# Mutating a minibinder against a GrpB family protein

The surface covered by the starting binder ran from the target's N-terminus across several loops and strands to a group of helices, mixing hydrophobic side chains with charges of both signs. The target was a GrpB family protein from Bacilli, possibly a single domain of it, and the binder was a helical protein of 64 residues.

Target sequence: MRNVEVTSYNEAWPAMFEKEADSLRKIFGEVVPAIHHIGSTAVPGLHAKPVIDILPVVTDISVVDTYEEKMAAHGYEAKGENGIAGRRFFQKGGDDRTHHVHVFPKGSSEIVRHLAFRDYLRAHKRAREEYGRLKAELAVRFPEDIDAYIAGKNNVVKEIEKQAMIWYRTKAGRR

Starting binder sequence: QEYTKEELEEMFERLLDMALEMNPSFTEMFREEFREEFKEAIGKNKEYAEEMIDRLIDFLEMFQ

In silico complex, binder last:
């Protein structure tokens, strides 16, 4: 099992995302019209696990399977759907994870969930600081117990997702 | 840290429950498929059972 690792926000994370996104654009080309930085490393000032989460959007998810050799040459291990129908999941770095790639087809509700979560925490300092503090405290308390760490933050994560979706849909209705 | 078979089973069930709460794309049938695969793995290949738990952890952390 993995140890719990949570650090303060690293100002290098946006540049690390952009470097990897450029590599993914070269691999996928026209197949992927958009690539998003998601997760806590995409939120300035938020304590996070130092793993860059990347969300490429594709028009046809089945085409992604034909790129597995190119992804492997760039250090990515293909994990298929990994529990989410219609996703393609890739991980880089093995036991010392550095990047996760979550490919979703255009129109997937998962894209909106990820963007809403990110954008909400970017816009809401109090929620961001409370969530970051909770993660830091849980990581100190459960440094070798990832299960306890996840369980300890589960209710907060669910509440943030709920508020983020409400806020995001209201924002999307504006002119 | 090394886990007993019983500890891995408890972790799996708790993590799977949380995953189902977090993602409405999971169905009860999907849960049963994961459970059956885990039962076979824990009896024959503890390392594979631990990988299945790691996959649930990755799933839950995608909003982290």
């Amino acid at each position: 099992m993995r140890n719990v690792e949570v650090t303060s926000y690293n100002e290098a994370w946006p540049a690390m995302f952009e470097k990897e996104a450029d590599s993914l654009r070269k691999i996928f080309g026209e197949v992927v019209p958009a690539i998003h930085h998601i997760g806590s490393t995409a939120v300035p000032g938020l304590h996070a696990k130092p793993v860059i989460d990347i969300l490429p959007v594709v028009t046809d998810i089945s085409v992604v399977d034909t790129y597995e050799e190119k992804m492997a040459a760039h250090g990515y291990e293909a994990k298929g759907e990994n529990g989410i129908a219609g996703r393609r999941f890739f991980q880089k770095g093995g036991d010392d994870r550095t990047h996760h790639v979550h490919v979703f087809p255009k129109g997937s509700s998962e894209i909106v969930r990820h963007l809403a979560f990110r954008d909400y925490l970017r816009a809401h300092k109090r929620a961001r600081e409370e969530y970051g503090r909770l993660k830091a405290e849980l990581a100190v308390r459960f440094p070798e117990d990832i299960d306890a760490y996840i369980a300890g933050k589960n209710n907060v994560v669910k509440e943030i997702e709920k508020q983020a979706m409400i806020w995001y849909r209201t924002k999307a209705g504006r002119r | 840290q090394e886990y007993t078979k019983e500890e891995l089973e408890e972790m799996f069930e708790r993590l799977l429950d949380m995953a189902l709460e977090m993602n409405p794309s999971f169905t009860e049938m999907f849960r049963e498929e994961f459970r059956e695969e885990f039962k076979e793995a824990i009896g024959k290949n503890k390392e594979y059972a631990e990988e299945m738990i790691d996959r649930l952890i990755d799933f839950l952390e995608m909003f982290q």

Every structure and binding outcome here came from computation rather than experiment. Each variant was made from, and compared with, the best design so far, called the incumbent. Mutations always refer to the binder.

## F26I

The first change to the binder was F26I, and predicted binding stayed about the same. The loop phenylalanine had rested against target G83, whereas isoleucine lay against neighboring I84. One hydrophobic contact apparently substituted for another, and the starting design remained the incumbent.

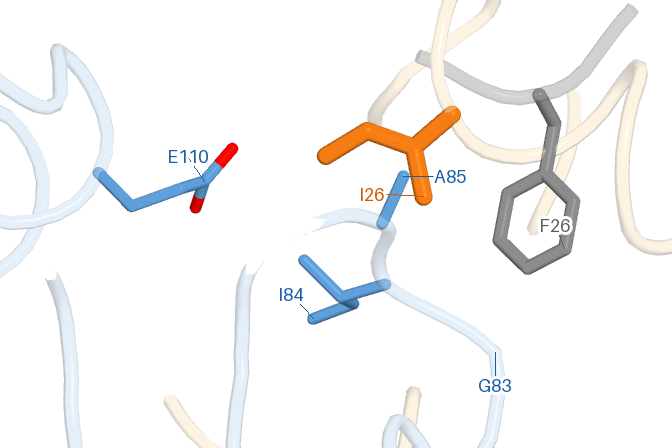
F26I beside target G83, I84, A85 and E110, with the old side chain gray, the new one orange and target residues blue, as in all close-ups. Here and below, any dashes link polar atoms that lie close in one sampled model; only those that persist from model to model count as bonds in the text.

## F30T+D54Y

F30T+D54Y was essentially a non-event for predicted binding. Threonine gave up the loop's contact between F30 and target G83. In helix 3, D54 had only grazed target R2, while tyrosine packed against target M1 and R2 and hydrogen-bonded to their backbone. Gain and loss may have canceled, and neither mutation was kept.

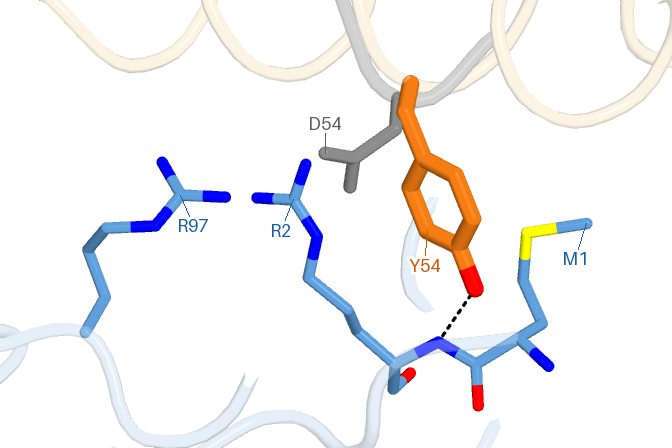
D54Y beside target M1, R2 and R97.

## M18I

Given M18I, the binder was expected to bind about equally well. This helix 1 methionine had touched target I150, A151 and N154. The shorter, branched isoleucine retained the latter two, suggesting some tolerance among hydrophobic shapes here. The incumbent stood.

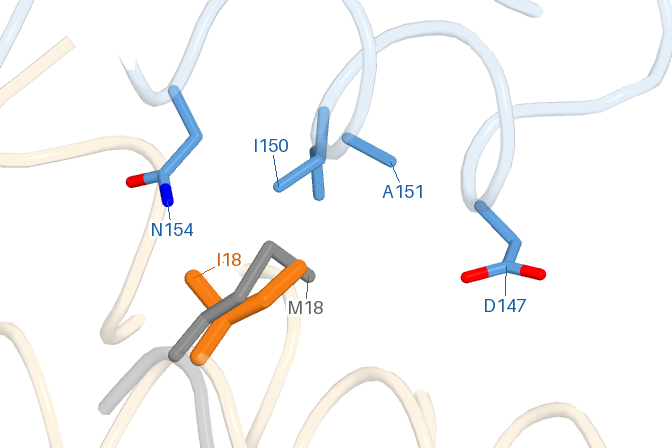
M18I beside target D147, I150, A151 and N154.

## L15H+R55L+E61Q

Predicted binding after L15H+R55L+E61Q was weaker, and the variant was dropped. In the incumbent, L15 in helix 1 packed against target I150, while in helix 3, R55 touched target N82 and E61 formed salt bridges with target R2 and K49. Losing leucine's packing or glutamate's charge could have hurt, but no reliable bound structure emerged to distinguish them.

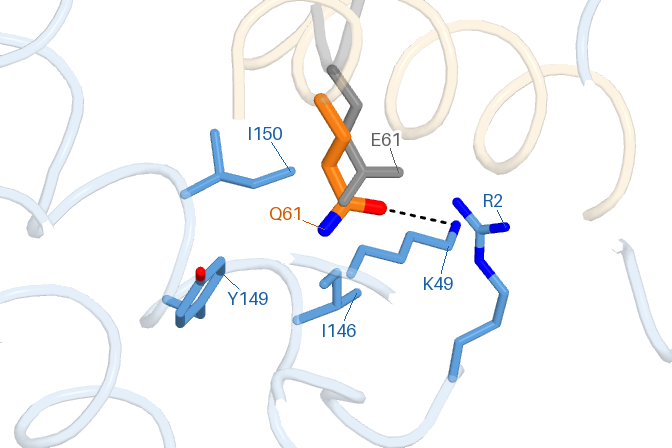
E61Q beside target R2, K49, I146, Y149 and I150.

## L8M+M11Y+L15D

With L8M+M11Y+L15D in helix 1, the binder was predicted to bind worse and could not be placed with confidence. L8 had scarcely reached target M1, and M11 had packed against target M1 and D147. Aspartate at 15 would bring a negative charge near hydrophobic I150 and acidic D147 of the target, a plausible liability, although the other mutations may have contributed. None was retained.

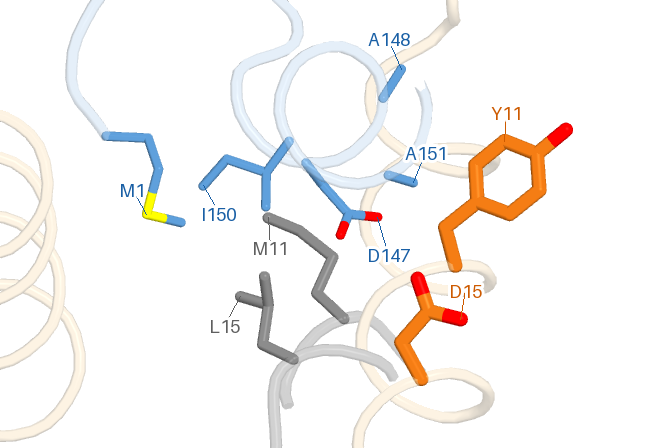
L15D and M11Y, laid onto the earlier design's pose, beside target M1, D147, A148, I150 and A151.

## R14N+L15N+F59K

The next change, R14N+L15N+F59K, brought a decline in predicted binding and was discarded. It removed the helix 1 arginine that paired with target D147 and put polar side chains where L15 had met target I150 and F59, in helix 3, had met target I84. Any of these could have mattered, as the bound arrangement became uncertain.

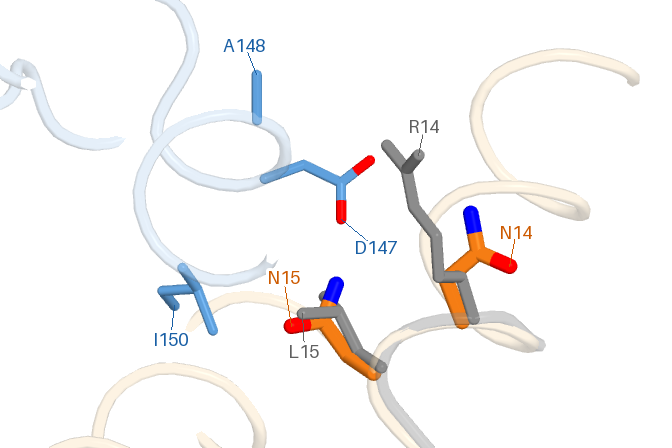
L15N and R14N, laid onto the earlier design's pose, beside target D147, A148 and I150.

## M18L+M62L

By the calculation, M18L+M62L was roughly neutral for binding. Leucine at 18 kept only target A151 of methionine's partners. Leucine at 62, in the C-terminal tail, kept target H102 and H114 but lost I84. Preserving hydrophobic character apparently sufficed, and the incumbent was unchanged.

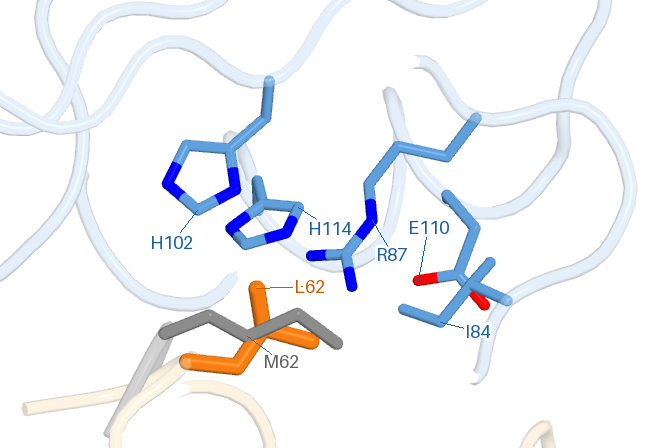
M62L beside target I84, R87, H102, E110 and H114.

## N23L+M62I+F63V

Once N23L+M62I+F63V was made, the binder was expected to bind worse, and its placement was unreliable. Leucine could not reproduce the hydrogen bond from loop residue N23 to target E110. In the tail, β-branched residues replaced M62 and F63, the latter having lain against target R113, H114 and F117. Losing that broad aromatic surface was one possible cause. The variant was set aside.

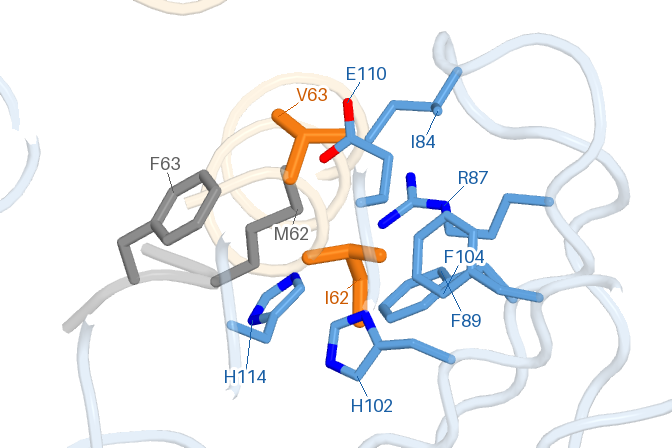
M62I and F63V, laid onto the earlier design's pose, beside target I84, R87, F89, H102, F104, E110 and H114.

## F26R

Predicted binding after F26R was far stronger. Where phenylalanine had touched target G83, arginine packed against target I84 and formed a salt bridge with E110, despite the like charge of nearby target R113. Binder N23 lost its hydrogen bond to E110. Since isoleucine had also reached I84 without benefit, the new charge pair was the likeliest explanation. This variant became the incumbent.

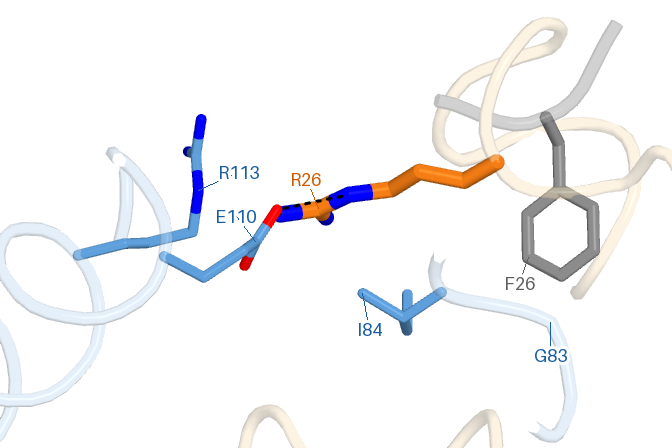
F26R beside target G83, I84, E110 and R113.

## M18L+N23D+Q64G

With M18L+N23D+Q64G in place, the binder was predicted to bind better, and all three mutations were carried forward. Leucine at 18 held target A151 and N154 but not I150. N23 had been left without a steady partner, whereas aspartate formed a salt bridge with target R113. The terminal glycine preserved a backbone hydrogen bond to target S40, which required no side chain. The salt bridge was an attractive explanation, though it was never tested alone.

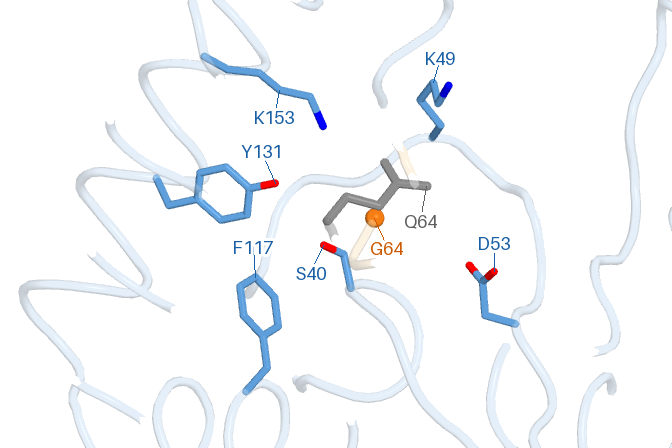
Q64G beside target S40, K49, D53, F117, Y131 and K153.

## R55V+F63Y

The binder next received R55V+F63Y, and the computed outcome was an improvement in binding. Valine still packed against target N82, although the backbone hydrogen bond there disappeared. Tyrosine gave up phenylalanine's contact with target R113 but retained H114, F117 and E161, adding a hydrogen bond to E161 and a backbone one to S40. A hydroxyl plausibly suited a ring ending beside a carboxylate, but the credit could not be divided. Both mutations joined the incumbent.

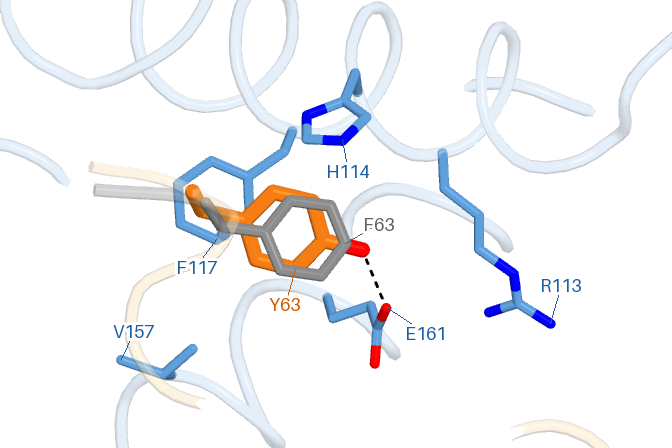
F63Y beside target R113, H114, F117, V157 and E161.

## L15A+L18M

In the prediction, L15A+L18M was a large loss for binding, leaving no trustworthy complex, and it was rejected. These helix 1 leucines had together covered target D147, I150, A151 and N154. Because methionine at 18 had been tolerated earlier, suspicion fell mainly on alanine, probably too short to reach I150.

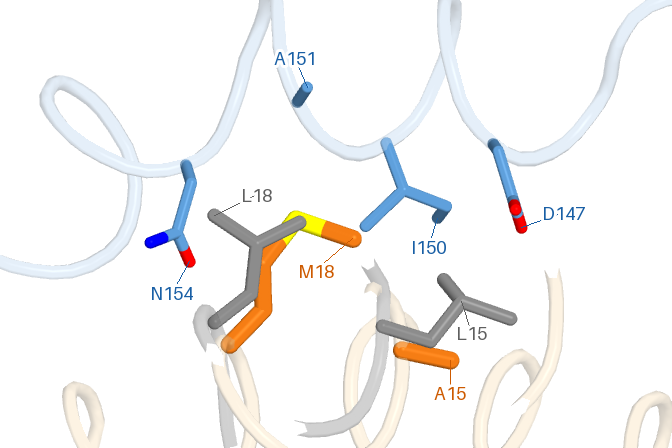
L18M and L15A beside target D147, I150, A151 and N154.

## R26N+E61G

Given R26N+E61G, the binder was expected to bind worse. R26 had by then formed salt bridges with target E110 and E161, while asparagine offered only a hydrogen bond to E110. E61 had paired with target K49 and K153 and packed against I150, while glycine hardly reached K153. Both mutations removed complementary charges, and glycine may also have loosened helix 3. The incumbent stood.

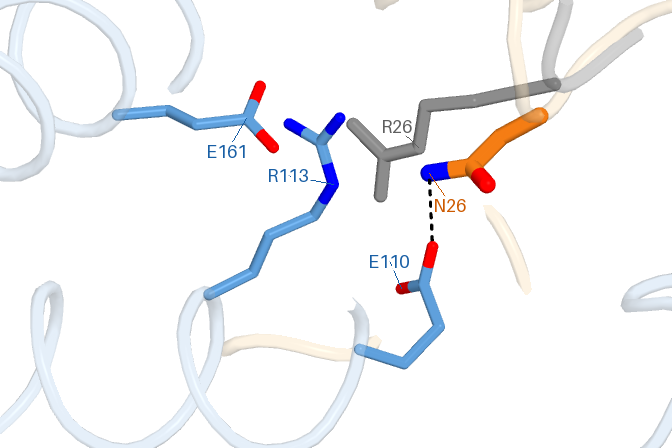
R26N beside target E110, R113 and E161.

## Y3K+E13N

Predicted binding after Y3K+E13N was stronger, and this variant became the incumbent. Near the binder's N-terminus, tyrosine's packing against target M1 gave way to a lysine salt bridge with target D145. Position 13, in helix 1, made no steady contact before or after, although removing its negative charge could have acted indirectly. Binder M29 also gained packing against target E81, I84 and A85, so the benefit need not have been local.

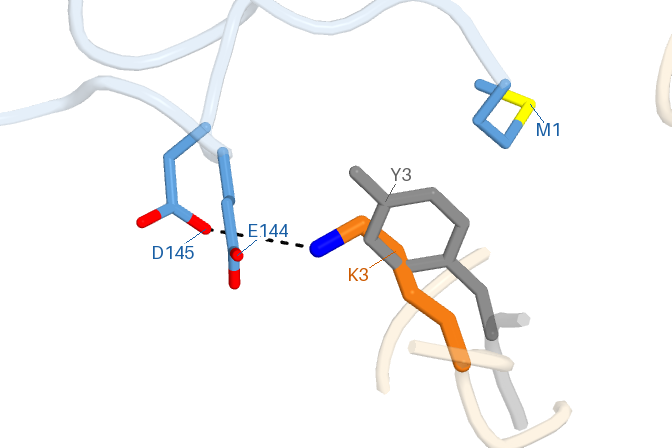
Y3K beside target M1, E144 and D145.

## L18E+M29F

With L18E+M29F in place, the binder was predicted to bind far worse, and neither mutation was kept. Glutamate hydrogen-bonded to target N154 but abandoned leucine's packing on I150 and A151, while binder L15 also lost I150. The flexible loop methionine had spread across target E81, G83, I84 and A85, whereas phenylalanine touched only G83. A hydrogen bond apparently could not repay the packing lost in both regions.

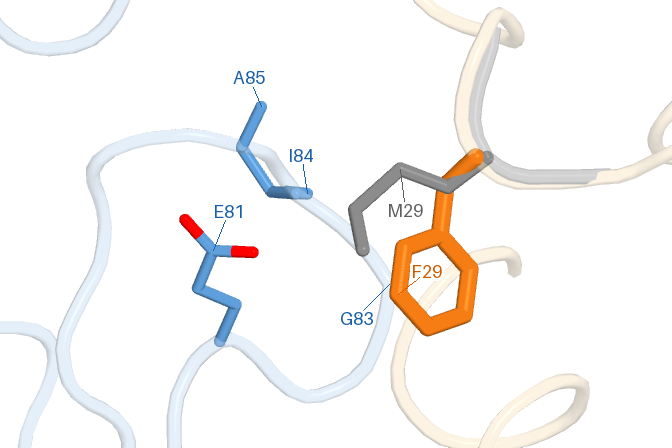
M29F beside target E81, G83, I84 and A85.

## V55L+I57Y

Helix 3 was then changed by V55L+I57Y, and predicted binding declined. Leucine made only glancing contact with target N82, where valine had packed. Tyrosine kept isoleucine's contacts with target R2, I146 and I150 and added a hydrogen bond to K49. However, binder M29 lost most of its packing, suggesting that the larger side chains shifted the fit. The incumbent was retained.

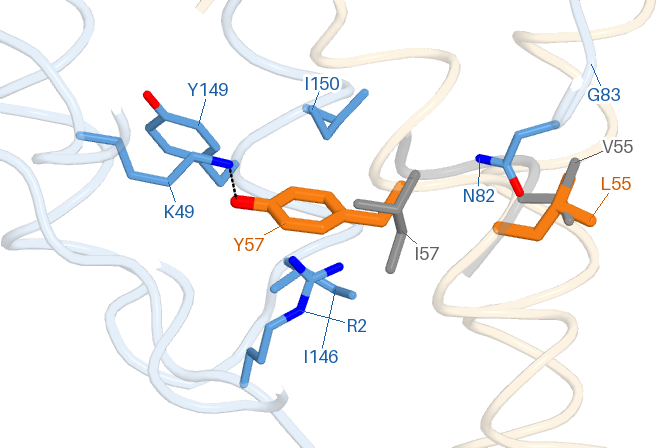
I57Y and V55L beside target R2, K49, N82, G83, I146, Y149 and I150.

## L60F

L60F was computed to be a loss for binding and was not adopted. Both side chains packed against target I150 from helix 3, so the local contacts did not explain the decline. The ring may have displaced the tail, since the backbone of binder G64 switched its hydrogen bond from target S40 to K135.

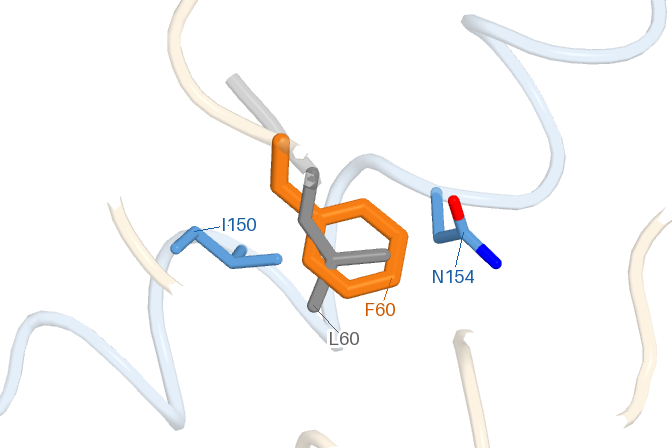
L60F beside target I150 and N154.

## What the predictions favored

The best design was the incumbent established by Y3K+E13N, which also carried M18L, N23D, F26R, R55V, F63Y and Q64G. It had a confidently modelled interface and was predicted to bind far better than the start.

Final binder sequence: QEKTKEELEEMFNRLLDLALEMDPSRTEMFREEFREEFKEAIGKNKEYAEEMIDVLIDFLEMYG

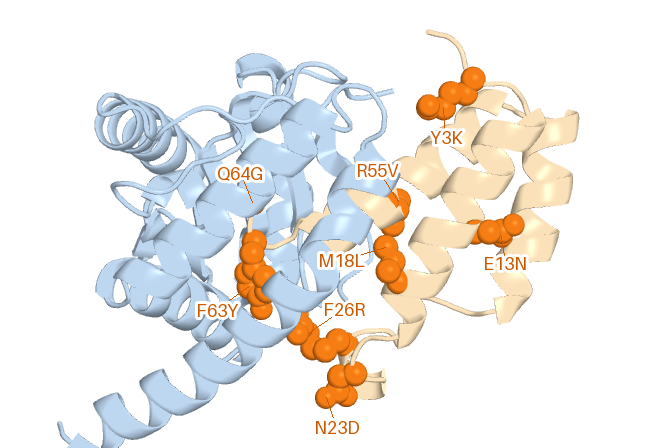
The final complex, with the target pale blue, the binder pale orange and side chains that differ from the start as orange spheres.

The predictions favored aliphatic side chains around target I150, supplied by binder L15, L18, I57 and L60. Binder M29, F59 and M62 covered target I84, while the ring of Y63 lay against target H114 and F117 and hydrogen-bonded to E161. The tail's backbone engaged target S40.

Around this packing, they favored complementary charges. The clearest case was binder R26, facing target E110 and E161. Binder K3 and R14 paired with target D145 and D147, D58 with target R2 and R97, and E61 with target K49 and K153. The salt bridge from binder D23 was absent from the final model.

They disfavored phenylalanine at binder position 60 and variants with a polar or very small residue at 15, glutamate at 18, lost charge at 26 or 61, a smaller residue at 63, or aromatic rings at 29 or 57. Apart from L60F, these warnings came from combined mutations, so the blame attached to any one position remained an inference.